# Shaping a minibinder against translation initiation factor IF-1

The target is translation initiation factor IF-1 from Actinomycetota.

Target sequence: MSNDDYIKASGTVLQVMGNATFKVEVEGGLEVMAKAAGRMRRGRKIRILPGDKVEVEVSTYDPTKGRIVWRYR

Starting binder sequence: SERARYAIKGARLDARILRKRGVKGAHIIDRQLRHVRRLHRRGRKLSRRKLRKYRRQLKRIERRAPPNMRRVVRVFARTLEVLSQ

Predicted starting complex, target first:
């Protein structure tokens, strides 16, 4: 999977699913299941909670899937 | 408005996904989006007649789309409805 297979978009976390997986509503209403990137979990208790604004990479191959790459303050 | 801005951002994402995946009819979706964005800039909304036409076009695109893209077409269609309200 290359970077060409992903599109960055902003979204809001709807639900914590466990195992670093989150349901995110991307702007416009597309829902994706997104895993948090490893760097967001490096030894610190940085929690992603419902309502948090995040940046996700949405798979164009399977747009139900994505990765959370940033959490906005 | 903030709701309209949110909806337009989402519609642009949907259109980009569909074009990147080569979905047949993505150029029609681009044309629909350009029209709706133009109306929004002028403070106007898509007419009911035009919405019905666009929805028919989107139904045809959805039917021919790969299964994993059909939801993206449906979300785009819902966004047009929101922007026409």
């Amino acid at each position: 999977m290359s970077n060409d297979d992903y599109i960055k978009a902003s979204g809001t976390v709807l639900q914590v699913m466990g195992n670093a997986t989150f349901k995110v509503e991307v702007e416009g209403g597309l829902e994706v299941m997104a895993k948090a990137a490893g760097r967001m979990r490096r030894g610190r208790k940085i929690r992603i909670l419902p309502g948090d604004k995040v940046e996700v990479e949405v798979s164009t191959y399977d747009p139900t899937k994505g990765r959370i790459v940033w959490r906005y303050r | 408005s903030e709701r309209a801005r949110y909806a337009i951002k989402g519609a642009r994402l949907d259109a980009r996904i569909l074009r990147k995946r080569g979905v047949k009819g993505a150029h029609i979706i681009d044309r629909q989006l350009r029209h709706v964005r133009r109306l929004h800039r002028r403070g106007r909304k898509l007419s009911r007649r035009k919405l019905r036409k666009y929805r028919r076009q989107l139904k045809r695109i959805e039917r021919r789309a790969p299964p994993n893209m059909r939801r993206v077409v449906r979300v785009f269609a819902r966004t047009l409805e929101v922007l026409s309200q």

All structures and binding effects described here are computed predictions, and none has been measured.

## Where the binder's first and fourth helices meet the target

Problem: In the binder's fourth helix, Met69 and Val72 both rest against target Pro63. What is Met69→Thr/Val72→Phe predicted to do to binding?

Solution: It greatly weakens predicted binding, and no reliable complex emerges. Threonine may cover the proline poorly, or phenylalanine may crowd it, but the effects cannot be separated. The starting design remains the running best.

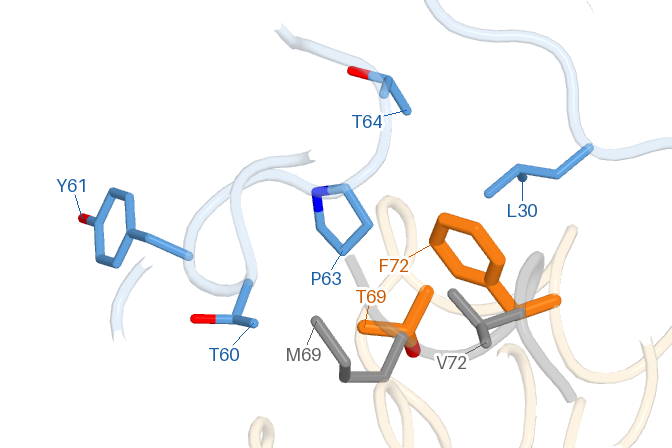
Met69→Thr/Val72→Phe near target Tyr61, Pro63 and Thr64, with old side chains gray, new ones orange and target residues blue. Each close-up shows one of several predicted models, with close polar atoms joined by dashes; only those that persist from model to model count as bonds in the text.

Problem: In the binder's first helix, Gly10 grazes target Glu27 and Gly28, while Leu13 sits against target Ile7, Ala9 and Val26. Would Gly10→Lys/Leu13→Met be expected to hold the target more firmly?

Solution: No, the predicted hold is far weaker, and the mutant cannot be placed with confidence. Lysine may need room that glycine does not, and methionine may fit the target's strands less well.

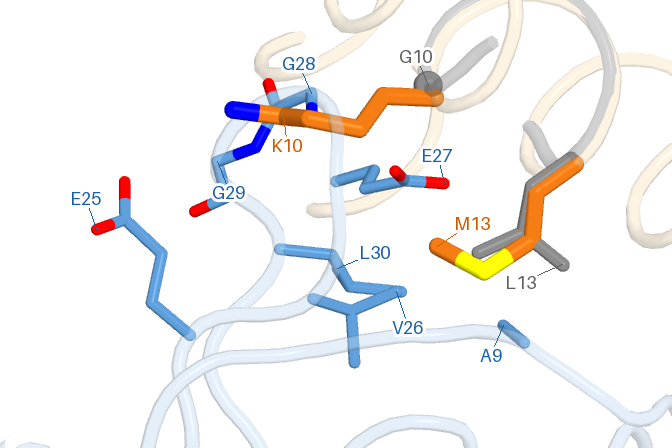
Gly10→Lys/Leu13→Met, overlaid on the earlier pose near target Ala9, Val26, Glu27 and Gly28.

Problem: Binder Arg71, in the fourth helix, hydrogen-bonds to the backbone of target Glu31. Suppose someone swaps in Arg71→Leu. Is that a predicted upgrade?

Solution: No, it is a predicted downgrade, with an uncertain bound arrangement. Leucine's side chain cannot form that hydrogen bond and perhaps offers too little in exchange.

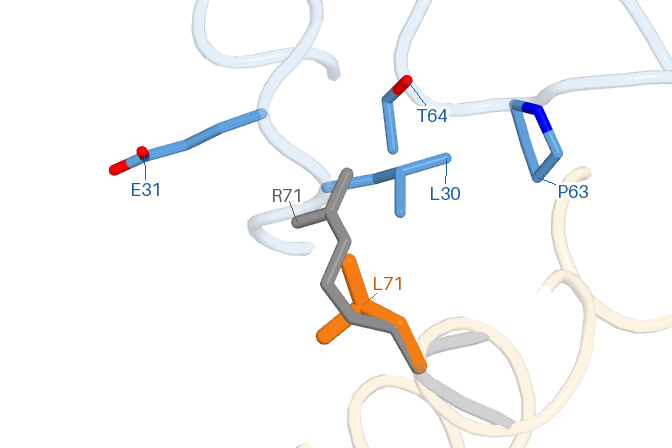
Arg71→Leu, overlaid on the earlier pose near target Leu30, Glu31 and Thr64.

Problem: Binder Tyr6 hydrogen-bonds to the backbone of target Val26 and lies against Glu27. Further along the first helix, Ile17 touches target Thr60. Is Tyr6→Lys/Ile17→Ala a predicted gain, loss or wash?

Solution: It is a large predicted loss, leaving no dependable pose. Removing the aromatic ring and trimming the isoleucine could each cost packing, so either may be responsible.

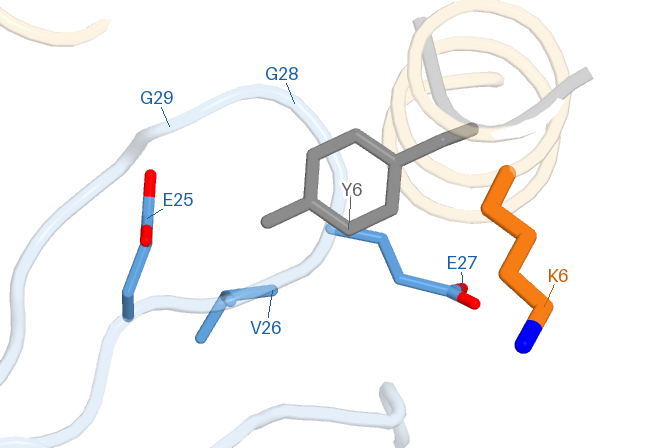
Tyr6→Lys, overlaid on the earlier pose near target Glu25, Val26 and Glu27.

Problem: Binder Leu13 covers a nonpolar patch formed by target strand residues Ile7, Ala9 and Val26. Does Leu13→Tyr make a better binder in the model?

Solution: No, the model gives a far worse one and cannot settle on its placement. Tyrosine's rigid ring and polar tip probably suit this patch less well than the more compact leucine.

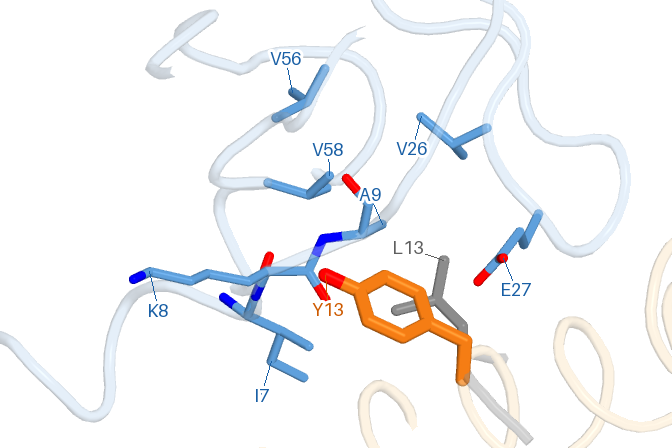
Leu13→Tyr beside target Ile7, Ala9, Val26 and Val58.

Problem: Binder Gly10 lightly brushes the target loop at Glu27 and Gly28. Does the Gly10→Gln mutant lose predicted affinity?

Solution: Yes, predicted affinity falls sharply, and no convincing complex forms. This single change suggests that having no side chain here lets the helix lie close to the loop, which would also fit the earlier lysine mutant.

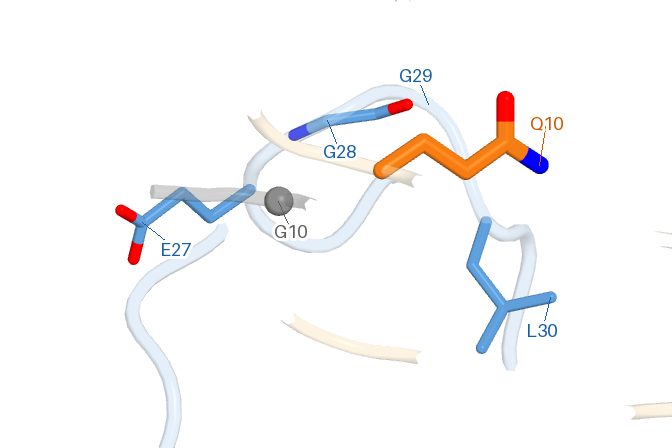
Gly10→Gln beside target Glu27, Gly28, Gly29 and Leu30.

Problem: Binder Gly10 skims target Glu27 and Gly28, and two helical turns away Ile17 meets target Thr60. What does Gly10→Gln/Ile17→Ala do to modelled binding?

Solution: It weakens modelled binding severely, and the pose is unresolved. Shrinking residue 17 does not rescue the glutamine. Since Gly10→Gln is already so damaging, the mutant says little about alanine by itself.

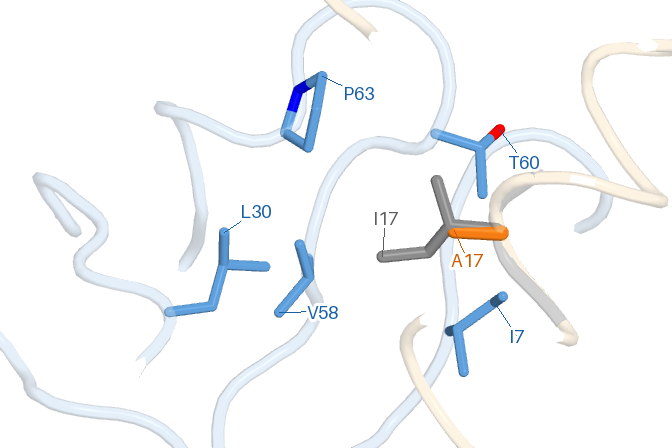
Ile17→Ala, overlaid on the earlier pose near target Ile7, Thr60 and Pro63.

Problem: Binder Tyr6 engages the target's Val26 backbone and Glu27, while binder Val72 leans on target Pro63. With Tyr6→Leu/Val72→Arg, would the predicted grip be firmer?

Solution: No, it is predicted to be much looser, with no trustworthy contacts to inspect. Leucine lacks tyrosine's hydroxyl, and arginine brings a long, charged side chain to a nonpolar contact. Either could explain the loss.

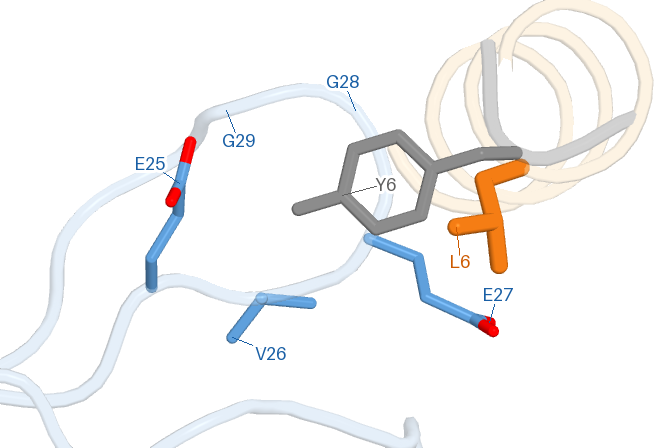
Tyr6→Leu, overlaid on the earlier pose near target Glu25, Val26 and Glu27.

Problem: On the binder's first helix, Arg16 lies against target Ile7, and Arg21 against target Thr60 and Tyr61. Suppose Arg16→Ile/Arg21→Tyr goes in. Is an upgrade expected?

Solution: No, a large downgrade is expected, and the binder finds no clear placement. The long, flexible arginines may reach surfaces that their replacements cannot, and losing two positive charges near several acidic target residues may also matter.

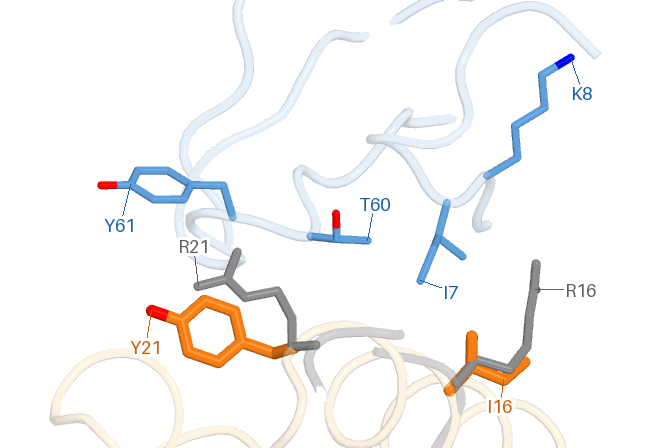
Arg16→Ile/Arg21→Tyr beside target Ile7, Lys8, Thr60 and Tyr61.

## Around target Leu30 and Pro63

Problem: Binder Arg71 bonds to the backbone of target Glu31, and Val75, one turn along the fourth helix, touches target Leu30. A quick check on Arg71→Met/Val75→Met: predicted gain, loss or wash?

Solution: It is a predicted gain, and this mutant becomes the running best. Both methionines settle against target Leu30, with Met75 also reaching Gly29. Elsewhere, binder Tyr6 gains a hydrogen bond to target Glu25 and binder Ile17 meets target Pro63, while binder Leu13 loses target Val26. Flexible nonpolar chains plausibly cover Leu30 better, though neither change can take the credit alone.

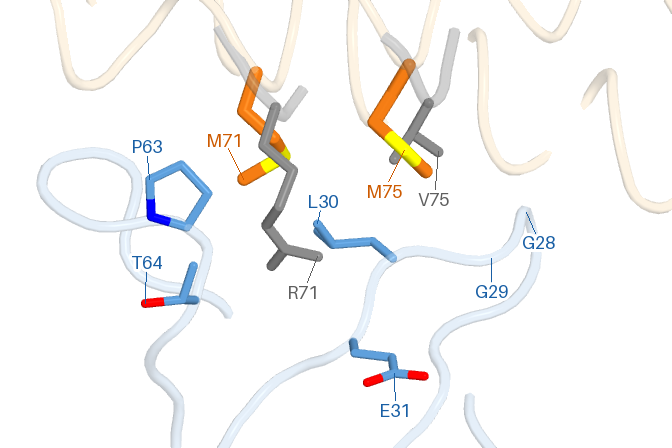
Arg71→Met/Val75→Met beside target Gly29, Leu30 and Glu31.

Problem: In the new running best, Leu13 contacts target Ile7, and Ile17 contacts target Pro63. Is Leu13→Asn/Ile17→Pro predicted to make a better binder?

Solution: No, a much worse one is predicted, without a credible bound structure. Asparagine puts a polar group on a nonpolar surface, and proline, lacking a backbone amide hydrogen, may distort the first helix.

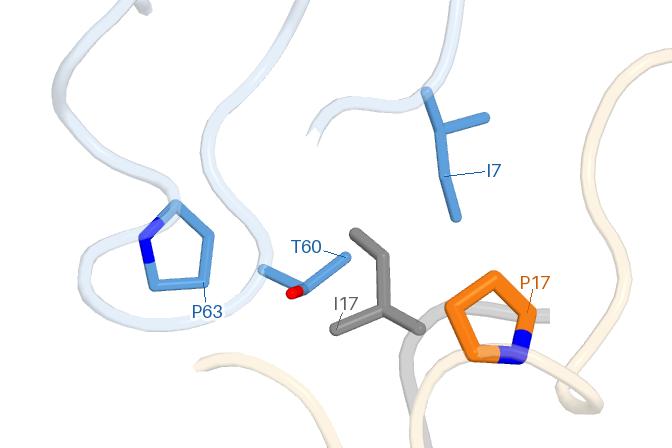
Ile17→Pro, overlaid on the earlier pose near target Ile7, Thr60 and Pro63.

Problem: Binder Met71 rests on target Leu30. Does the Met71→Val mutant lose computed affinity?

Solution: No, it gains computed affinity, so Val71 joins Met75 in the running best. Valine makes only glancing contact with target Leu30 and Thr64. The contacts do not explain the gain, or why leucine fares poorly here in the starting design.

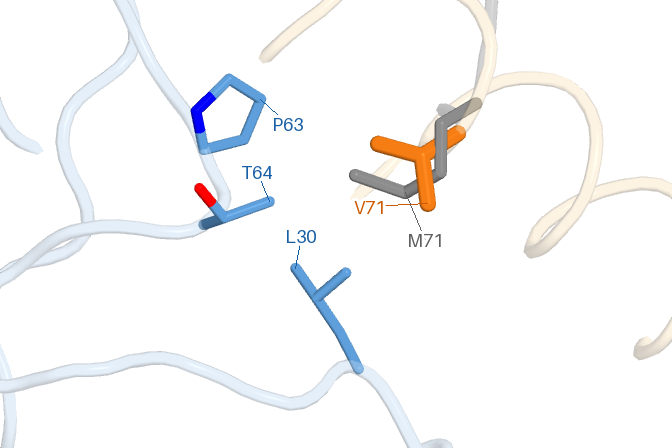
Met71→Val beside target Leu30, Pro63 and Thr64.

## Along the target loop from Thr60 to Thr64

Problem: Binder Arg21 lies along target Thr60 and Tyr61, and binder Met69 touches target Pro63. What does Arg21→Ala/Met69→Tyr do to predicted binding?

Solution: Predicted binding holds about steady, and the changes are not kept. Tyr69 hydrogen-bonds to the backbones of target Thr60 and Tyr61 and presses against Thr60 and Pro63. However, Ala21 scarcely reaches Thr60, binder Ile17 loses that residue, and binder Lys20 stops packing against target Asp4. The gains and losses may cancel.

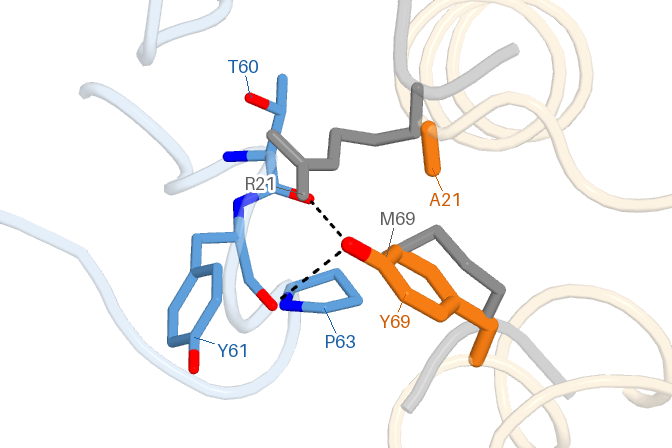
Arg21→Ala/Met69→Tyr beside target Thr60, Tyr61 and Pro63.

Problem: Binder Ile17 now sits against both Thr60 and Pro63 of the target. Would Ile17→Arg give a firmer hold in the model?

Solution: No, the modelled hold is far less firm, and the pose becomes uncertain. A long, charged side chain probably fits badly where a compact nonpolar one meets the loop.

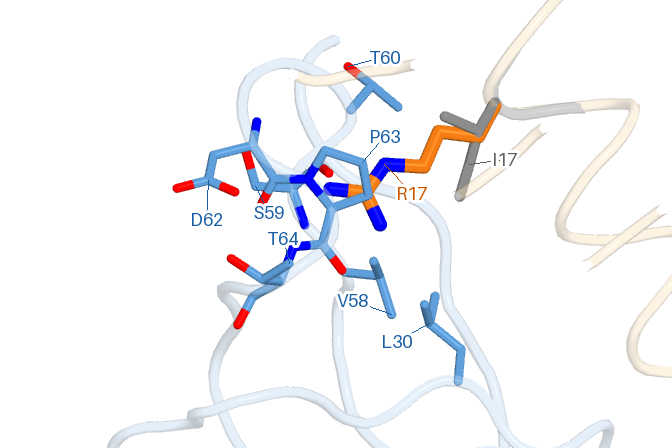
Ile17→Arg, overlaid on the earlier pose near target Val58, Thr60 and Pro63.

Problem: Binder Lys20 hydrogen-bonds to the backbone of target Asp4 and touches Asp4 and Thr60. In the fourth helix, binder Asn68 bonds to the backbone of target Tyr61. Would swapping in Lys20→Thr/Asn68→Tyr be a predicted upgrade?

Solution: No, the prediction is a downgrade. Thr20 keeps only target Thr60, Tyr68 lies against target Asp62, and binder Ile17 loses Thr60. Both backbone hydrogen bonds disappear, which likely costs more than the new packing returns.

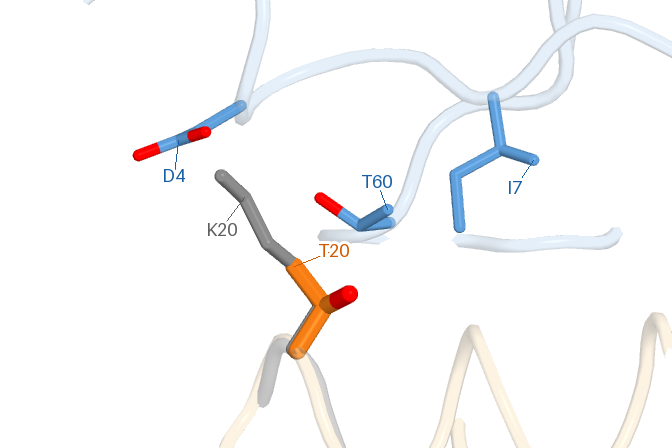
Lys20→Thr beside target Asp4, Ile7 and Thr60.

Problem: The running best retains the hydrogen bond from its Asn68 to the backbone of target Tyr61. Is Asn68→Asp a computed gain, loss or wash?

Solution: It is a large computed loss, with no well-defined complex. Aspartate is about the same size as asparagine, but its charged side chain cannot donate a hydrogen bond and may be repelled by target Asp62. A need for a well-placed donor would fit the Tyr68 mutant too.

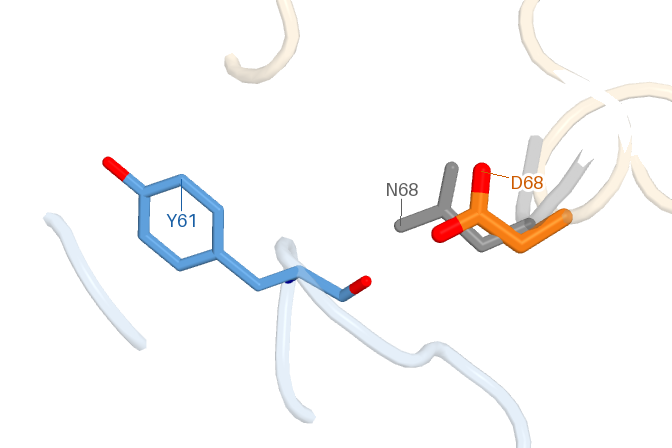
Asn68→Asp beside target Tyr61.

## Facing the target backbone from Glu27 to Leu30

Problem: Binder Asp14, in the first helix, makes no consistent target contact, while binder Met69 rests on target Pro63. Does Asp14→Tyr/Met69→Phe make a better binder, as modelled?

Solution: Yes, the modelled binder is far better and becomes the running best. Tyr14 hydrogen-bonds to the target backbone at Glu27, Gly28, Gly29 and Leu30, and lies against Gly28 and Leu30. Phe69 covers target Tyr61 as well as Pro63.

Other contacts shift. Binder Ile17 trades target Thr60 for Ile7, binder Lys20 forms a salt bridge with target Asp4, and binder Val71 settles onto target Leu30. Binder Lys9 loses its salt bridge with target Glu27, and binder Leu13 leaves target Ile7. Tyr14 plausibly supplies a new anchor while Phe69 broadens an existing contact, but their shares of the gain are unknown.

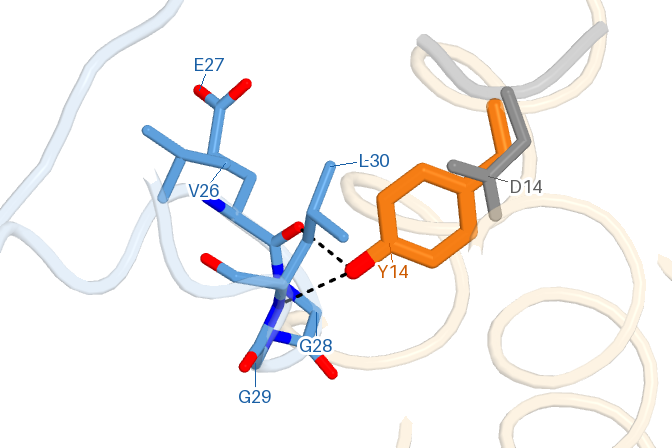
Asp14→Tyr beside target Glu27, Gly28, Gly29 and Leu30.

Problem: Binder Tyr14 bonds to the target backbone from Glu27 to Leu30 and covers Gly28 and Leu30. Does the Tyr14→Trp mutant lose predicted affinity?

Solution: Yes, much predicted affinity is lost, so Tyr14 stays. Tryptophan still covers target Gly28 and Leu30 but makes none of those hydrogen bonds. Binder Tyr6 loses its bond to target Val26, and binder Leu13 shifts from that residue back to Ile7. Binder Lys9 regains its salt bridge with target Glu27, and binder Ile17 regains target Thr60. An aromatic ring alone seems insufficient, which points to tyrosine's hydroxyl, although tryptophan's bulk may also contribute.

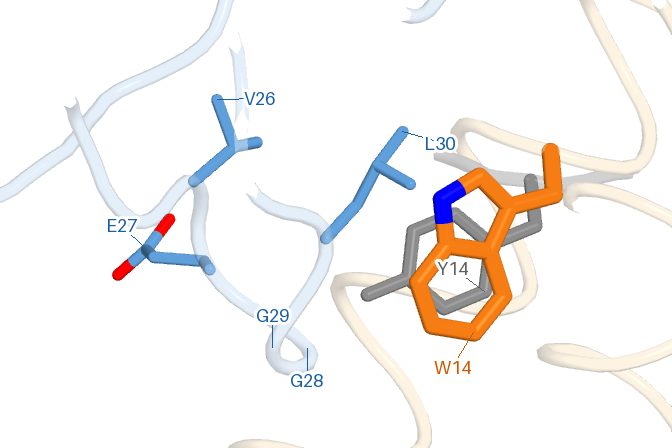
Tyr14→Trp beside the target stretch from Val26 to Leu30.

## What this target wants from a binder

The overall best design carries Asp14→Tyr/Met69→Phe/Arg71→Val/Val75→Met. It is predicted to bind far better than the starting design, and its interface is modelled with confidence.

Final binder sequence: SERARYAIKGARLYARILRKRGVKGAHIIDRQLRHVRRLHRRGRKLSRRKLRKYRRQLKRIERRAPPNFRVVVRMFARTLEVLSQ

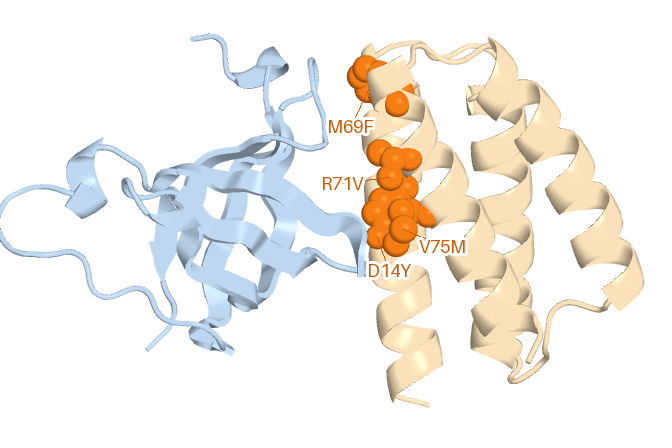
The final complex, with the target pale blue, the binder pale orange and side chains that differ from the start as orange spheres.

The predictions favor a binder that combines hydrogen bonds to the target's backbone with well-fitted nonpolar packing. Binder Tyr6 and Tyr14 supply those bonds along target Val26 to Leu30, while binder Arg21 and Asn68 supply them at target Thr60 and Tyr61. Binder Lys20 adds a positive charge opposite target Asp4.

For packing, they favor aliphatic Leu13 and Ile17 facing the target's strands, Phe69 and Val72 around target Pro63, and Val71 and Met75 against target Leu30. Several of these preferences rest only on paired changes and are therefore less certain.

The clearest things to avoid, judged by single changes in the model, are a long side chain in place of binder Gly10, a bulky polar ring at 13, tryptophan at 14, arginine at 17 and an acidic residue at 68.